The surface our nanobody covers on chromosomal protein MC1 runs from one face of a helix, across a neighboring strand, to a proline-rich loop that carries a tryptophan. All the structures and effects on binding you will meet here are calculated, and only experiments could confirm them.

Here is the target: SNTRNFVLRDEEGNEHGVFTGKQPRQAALKAANRGDGTKSNPDVIRLRERGTKKVHVFKAWKEMVEAPKNRPDWMPEKISKPFVKKEKIEKIE

And here is the starting nanobody: QVKLQESGGGLVQPGGSLRLSCASSVPISSLVFTGWYRQAPGKQRELVAGILNGGEIKYADSVKGRFTISRDDAKNTVFLQMNSLTTEDTAVYYCNAIKLVGGTFEKYWGQGTQVTVSS

Predicted complex (target, then binder):
């Protein structure tokens, strides 16, 4: 499998939760979807790839966007969508 | 691919209660919508209740005040508590999920669970 595993790090350096993805961005989007970030006040997500000392750091938020045209009739025209922006890679020692 | 498995259906007398569960193979938080539809014999499938990603809850008018939808993100499960059941609630209940993929919606359905309200 090409699926990679990432653990979420808190501000104290504790690790919990496992997010999967072929790339760090995919794992970050999953984490962003669980968070409460906004565009003006984004979350900071720190994901360490298991088996490495690399921590991928993202800004993460959710925005209301236009729903696709195939939305069910009862669904609102706008839906919540997660976004991430890569900030840096940190190395832990 | 999202796999959904319903449980909790059965036979119940009018005025009774049932609780349906829908286990998802993916986190509920990764889905735009998770909820329930039902289909009675000879009728079209209709929305019963659902939860949107932003937390908004939608109920069909016919079930408001009697049904309550909830979710347990740790267990990837959505529940439908059905109280004060009537014969009009008899139907196959389907769990439904919607995922945003590449700018369009992909819709997934469970196999359905029968709810029968009868004396």
């Amino acid at each position: 499998s090409n699926t990679r595993n990432f653990v979420l790090r808190d501000e104290e350096g504790n690790e919990h939760g496992v997010f999967t993805g072929k790339q760090p961005r995919q794992a970050a989007l999953k984490a962003a979807n669980r968070g409460d970030g906004t565009k003006s006040n984004p979350d900071v997500i720190r994901l360490r790839e298991r088996g490495t000392k690399k921590v991928h750091v993202f800004k993460a938020w959710k925005e209301m966007v236009e729903a696709p045209k195939n939305r069910p009739d009862w669904m609102p025209e706008k839906i919540s969508k997660p976004f991430v922006k890569k900030e840096k890679i940190e190395k832990i020692e | 691919q999202v796999k959904l498995q319903e449980s909790g259906g059965g036979l119940v007398q009018p005025g009774g209660s049932l609780r349906l569960s829908c286990a998802s193979s993916v986190p509920i938080s990764s889905l735009v919508f998770t909820g329930w539809y039902r289909q009675a014999p000879g009728k079209q499938r209709e929305l019963v209740a659902g939860i949107l990603n932003g937390g908004e809850i939608k109920y069909a008018d016919s079930v408001k005040g009697r049904f309550t939808i909830s979710r347990d993100d740790a267990k990837n499960t959505v529940f439908l508590q059905m109280n004060s059941l009537t014969t009009e609630d008899t139907a196959v209940y389907y769990c439904n999920a919607i995922k945003l993929v590449g700018g369009t919606f992909e819709k997934y359905w469970g196999q359905g669970t029968q709810v029968t309200v009868s004396s």

We number each chain sequentially, without an antibody numbering scheme. At the outset, CDR3 lies along the target's loop, CDR1 reaches the helix at target N33, and binder F33, Y37, L47, L52 and K58 gather around target W74. Each round makes replacements in the baseline, the best design so far, and is compared with it.

We begin with F105Q, and predicted affinity falls. In CDR3, F105 rests against target A67, P68, N70, R71, P72, M75 and I79, and its backbone hydrogen-bonds to N70. The variant has no reliable pose, but a polar amide is probably a poor substitute for a ring on this largely nonpolar patch.

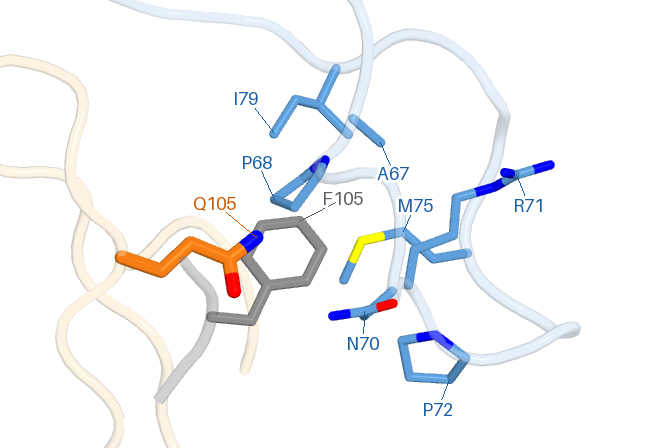
F105Q beside target P68, N70, P72, M75 and I79, with the old side chain gray, the new one orange and the target blue. Here and below, any dashes link polar atoms that lie close in one sampled model; the discussion ignores those that don't recur across predictions.

Next comes P27Y/N53H/T104S/K107W, which is expected to hurt. Binder P27 has no steady contact, but N53 hydrogen-bonds to target N33, T104 to target N70, and K107 to that residue's backbone. These bonds may be disturbed, though without a dependable pose we cannot tell.

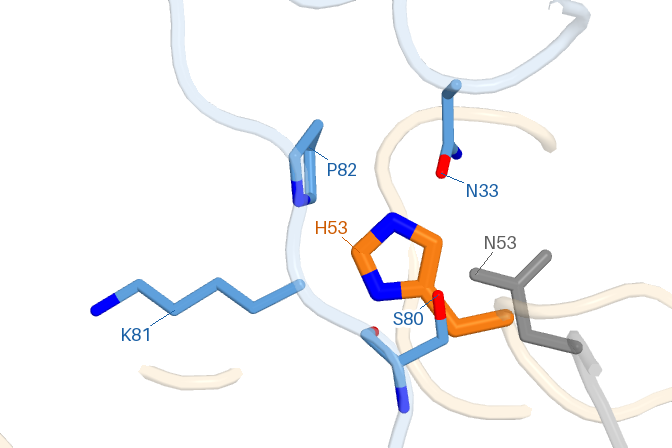
N53H near target N33, S80, K81 and P82.

With S29A/L52F/F105L/K107R, computed binding goes down. This round alters the residue whose backbone bonds to target N33, the CDR2 leucine lying on target W74, M75 and P76, and both F105 and K107 on the loop. The variant cannot be placed with confidence, and no single replacement can be blamed.

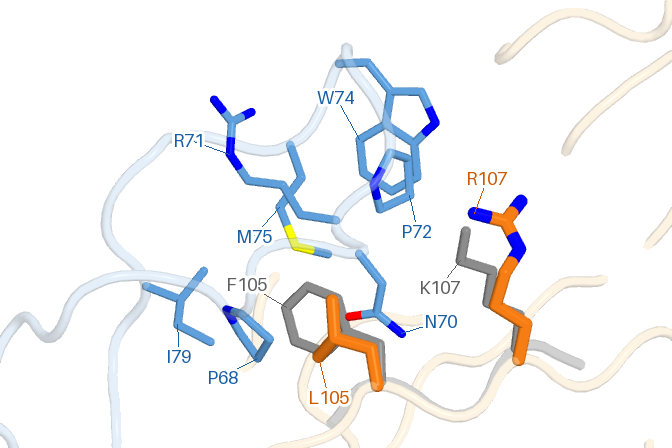
F105L and K107R along target P68, N70, R71, P72 and M75.

L31K/F33Y/L52E/T104L is a poorer predicted binder. Binder L31 has no steady contact, F33 and L52 both lean on target W74, and T104 bonds to target N70. The new pose is uncertain, but a charge beside the tryptophan could be costly, and leucine lacks threonine's hydroxyl.

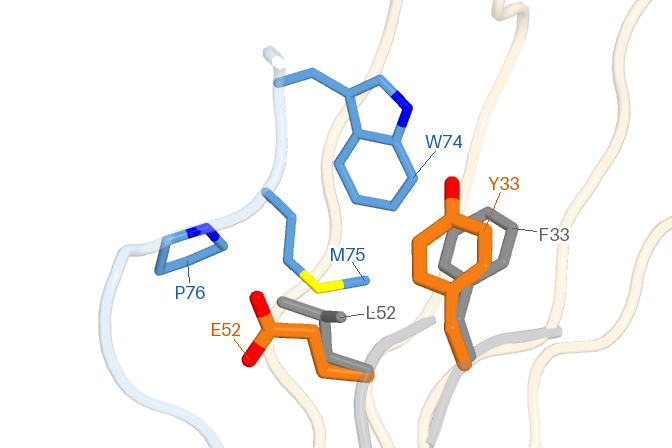
L52E and F33Y by target W74, M75 and P76, with the variant overlaid on the earlier design's pose.

For S30I/G54D/L100Y/G103T, predicted affinity rises. Binder S30 only grazed target N33, whereas I30 lies against target K30 on the helix. D54 settles onto target S80, which glycine hardly reached. Y100 keeps leucine's contacts with target P68 and K81 and adds I79, while T103, like glycine, just brushes P68.

The larger side chains plausibly cover more surface, enough to offset binder L52 leaving target M75 and binder F105 leaving target P72. They share the credit, and all four enter the baseline.

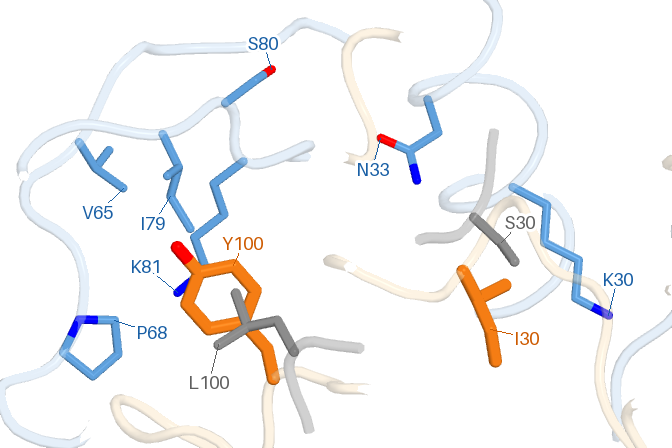
L100Y and S30I with target K30, N33, P68, I79 and K81.

On that baseline we try F33M/L52K/T103W/F105M, and predicted binding is much weaker. The round removes the rings of F33 and F105 from the target's loop, puts a charge where L52 met target W74, and adds bulk at the lightly engaged position 103. Any of these might matter, and no trustworthy pose emerges.

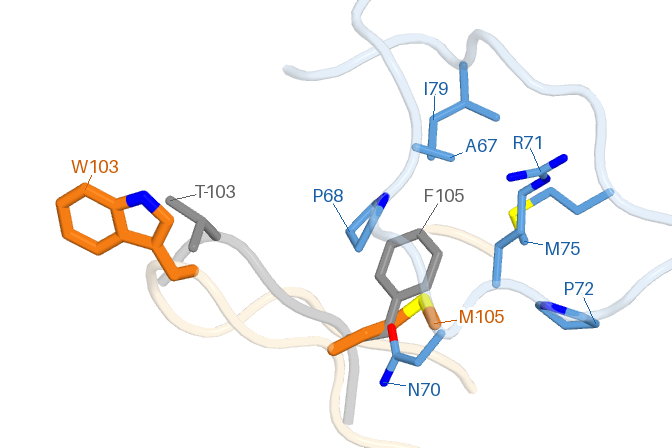
T103W and F105M near target P68, N70, R71 and M75, with the variant superimposed on the earlier design's pose.

L52V alone sends computed binding sharply down. Leucine reaches target W74 and P76; valine is also nonpolar, but shorter and branched closer to the backbone. We have no reliable pose, yet the result suggests that this spot needs leucine's shape as well as its greasiness.

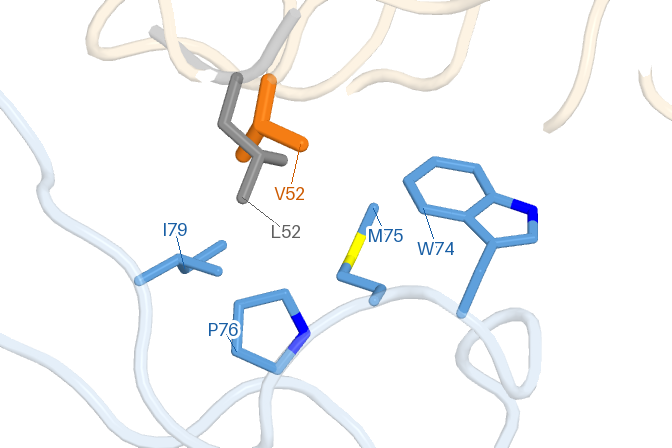
L52V beside target W74, M75, P76 and I79.

Now take S29A/K58I/K107Y, which is expected to help. Binder A29 keeps the backbone hydrogen bond to target N33 and adds contact with target K30. I58 stays on target W74 but gives up P76. Y107, like the lysine, bonds to the backbone of target N70 and rests on P72. Elsewhere, binder I30 gains target Q26 and F105 regains target P72, while binder L52 and N53 lose their packing on target P76 and S80, respectively.

Shedding two lysines may suit a target rich in positive charge, although nothing separates the three effects. All become part of the baseline.

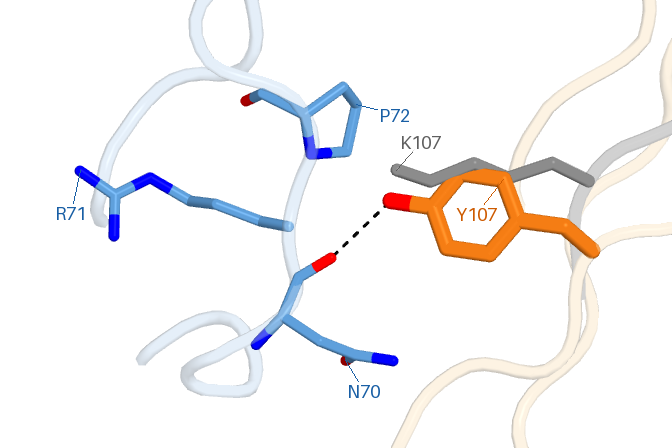
K107Y against target N70, R71 and P72.

With F105I, predicted binding is weaker. Isoleucine holds on to target P68, N70 and R71, backbone hydrogen bond included, but misses P72, M75 and I79. Binder Y100 also slips off target P68. Apparently it takes a broad ring to span this patch.

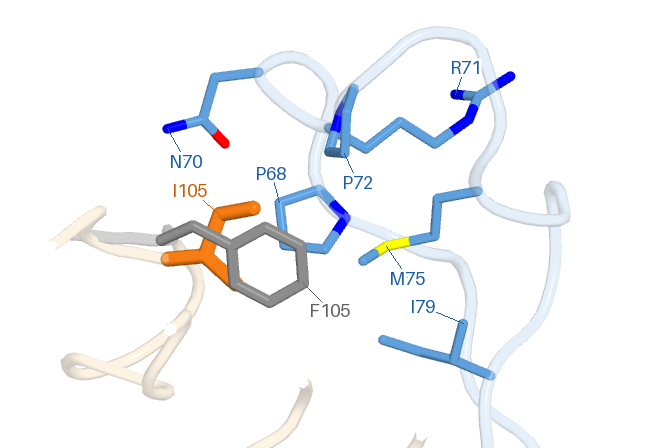
F105I among target P68, N70, R71, P72, M75 and I79.

A29Q, in CDR1, lowers predicted affinity. Glutamine still touches target K30, but the backbone bond to target N33 disappears. Binder I30 loses target Q26, and framework D73 loses its salt bridge to target R34. The longer side chain may be nudging the nanobody away from the helix.

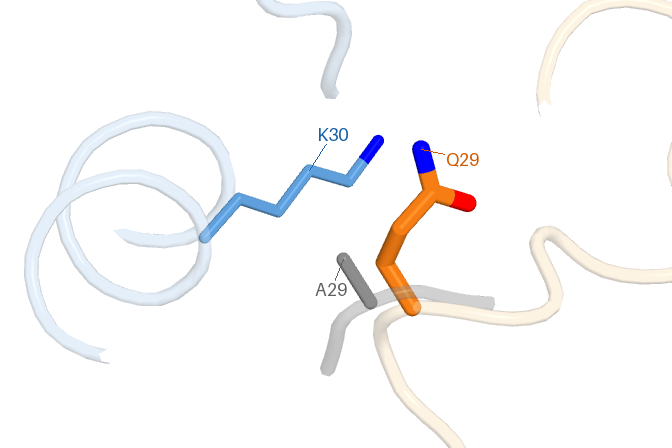
A29Q next to target K30.

The combination I98V/Y100W/T103L/F105W makes a poorer predicted binder. W100 adds target V65 and I79, L103 stays at the margin, and binder G102 gains a backbone bond to target K81. However, V98 and W105 both miss target P72, which I98 and F105 touched. Binder T104 loses its bond to target N70, although W105 makes one, and L52 shifts from target W74 to P76. The extra reach seems not to repay those losses on the loop.

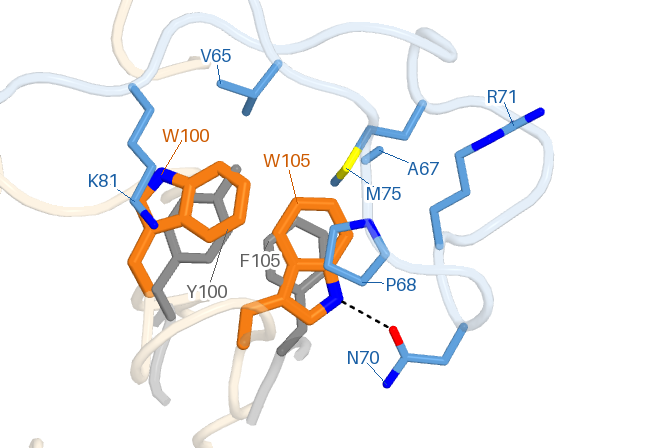
F105W and Y100W with target V65, P68, N70, M75 and K81.

L52D/D54E/G102S/F105H is expected to hurt badly. Binder D54 and G102 only skim target S80 and K81 in the baseline, while L52 and F105 lie against the loop. Making those last two more polar is a likely cause, but the pose is too uncertain to check.

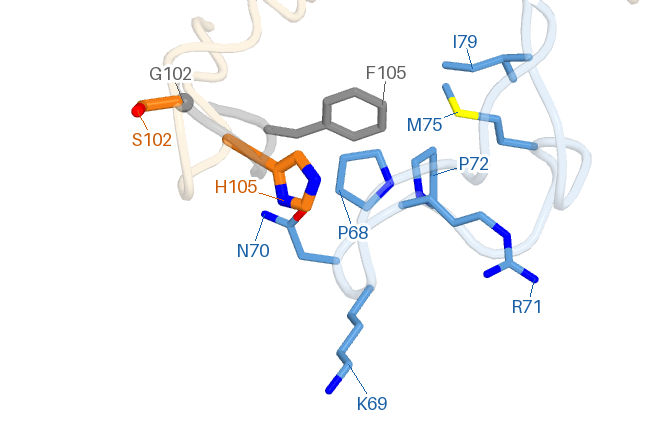
F105H and G102S near target P68, N70, P72 and M75, with the variant placed on the earlier design's pose.

Predicted affinity falls steeply with F33L/N53S/Y100I/Y107F. The round removes the ring of F33 from target W74 and that of Y100 from target P68 and K81. It also shortens N53, by now bonded to the backbone of target S80, and strips the hydroxyl from Y107 near target N70. With no convincing pose, we cannot rank these possible costs.

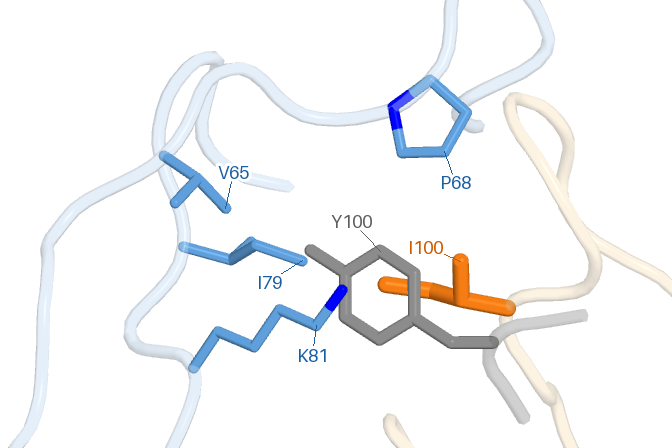
Y100I beside target V65, P68, I79 and K81.

For F33V/Y100L/T104L/E106T, computed binding drops a long way. Binder V33 still meets target W74, and position 106 has no steady contact before or after. But L100 loses target K81 and scarcely reaches P68, L104 touches target N70 without threonine's hydrogen bond, and binder D73 parts from target R34. Lost packing and lost polar contacts probably add up.

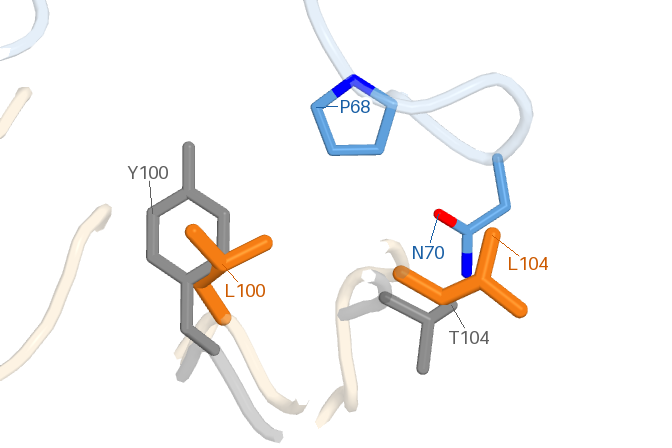
Y100L and T104L by target P68 and N70, with the old binder overlaid on the new pose.

Moving to N53H/D54Y/T103N/Y107H, we find weaker predicted binding. H53 keeps the bond to the backbone of target S80, adds a backbone bond to target N33, and touches target P82. Binder Y54 and N103 make only glancing contact. H107 retains the bond to target N70, but both it and F105 lose target P72, which may outweigh the gains in CDR2.

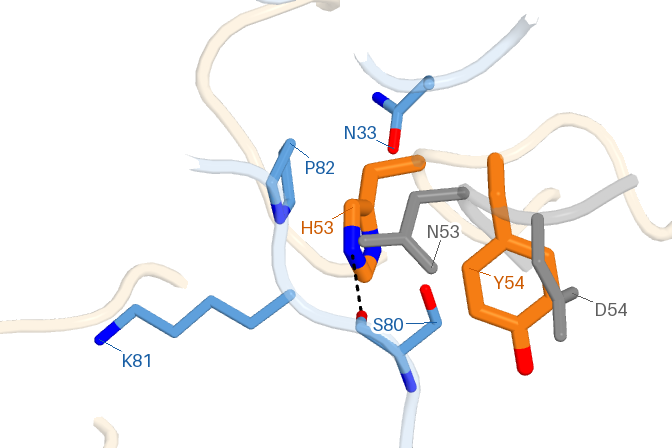
N53H and D54Y near target N33, S80, K81 and P82.

A29Q/V32M/T103G/F105M is a far poorer predicted binder. As before, Q29 lacks the bond to target N33, and binder I30 leaves target Q26. M32 gains firmer contact with target I79, and G103 remains marginal, but M105 loses packing on target N70, P72 and I79. Framework R71 also approaches target R34, a like charge. Both the helix and loop contacts appear to suffer.

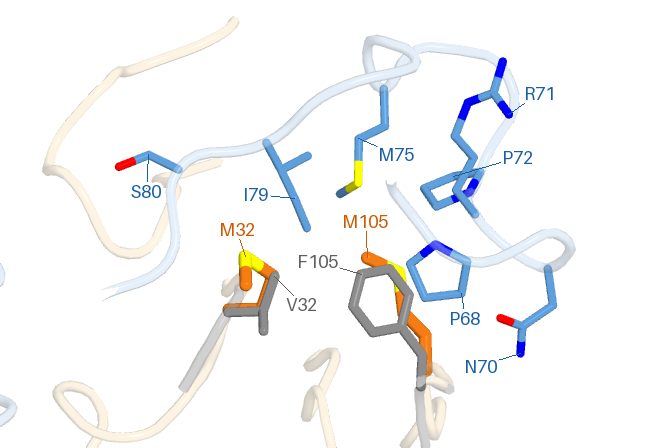
F105M and V32M among target P68, N70, P72, M75 and I79.

With N53G, predicted binding is stronger. Asparagine's hydrogen bond to the backbone of target S80 goes, and glycine bonds through its own backbone to target N33. Binder R71 comes close to target R34, which should be unfavorable, so the contacts explain the result only partly. Glycine's flexibility may let CDR2 sit more comfortably. This replacement joins the baseline.

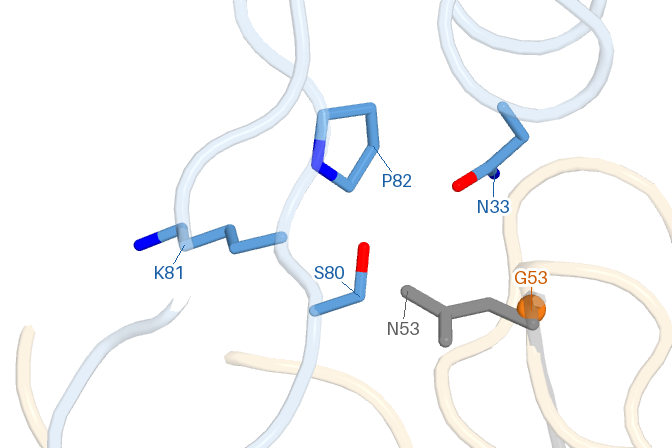
N53G near target N33, S80, K81 and P82.

That leaves the best design, carrying S29A/S30I/N53G/G54D/K58I/L100Y/G103T/K107Y. Its predicted binding is far stronger than the starting design's, with moderate confidence in the modelled interface.

Its sequence is: QVKLQESGGGLVQPGGSLRLSCASSVPIAILVFTGWYRQAPGKQRELVAGILGDGEIIYADSVKGRFTISRDDAKNTVFLQMNSLTTEDTAVYYCNAIKYVGTTFEYYWGQGTQVTVSS

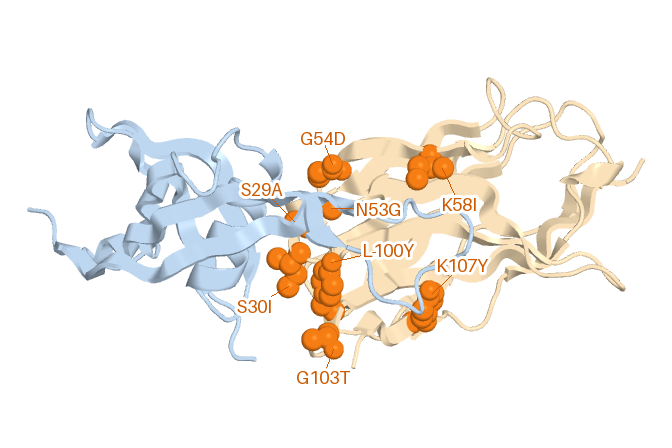
The whole final complex, with the target pale blue, the binder pale orange and side chains that differ from the start as orange spheres.

So what does this target want? On its loop, the predictions favor phenylalanine at binder position 105, spanning target P68, P72, M75 and I79; both glutamine and isoleucine do worse there alone. Around it, they favor I98 and Y107 on target P72, Y100 on target P68 and K81, and hydrogen bonds from T104 and Y107 to target N70, though these positions change only in groups. Target W74 is best served by a mostly nonpolar cradle of binder F33, L47, L52 and I58, with a hydrogen bond from Y37.

At the helix, the predictions favor a small residue at binder position 29, a nonpolar one at 30, glycine at 53, and framework D73 paired with target K30 and R34. They argue against shortening binder L52 or lengthening A29 to glutamine and, less directly, against putting a charge at position 52 or trading away contact with target P72 for extra bulk elsewhere.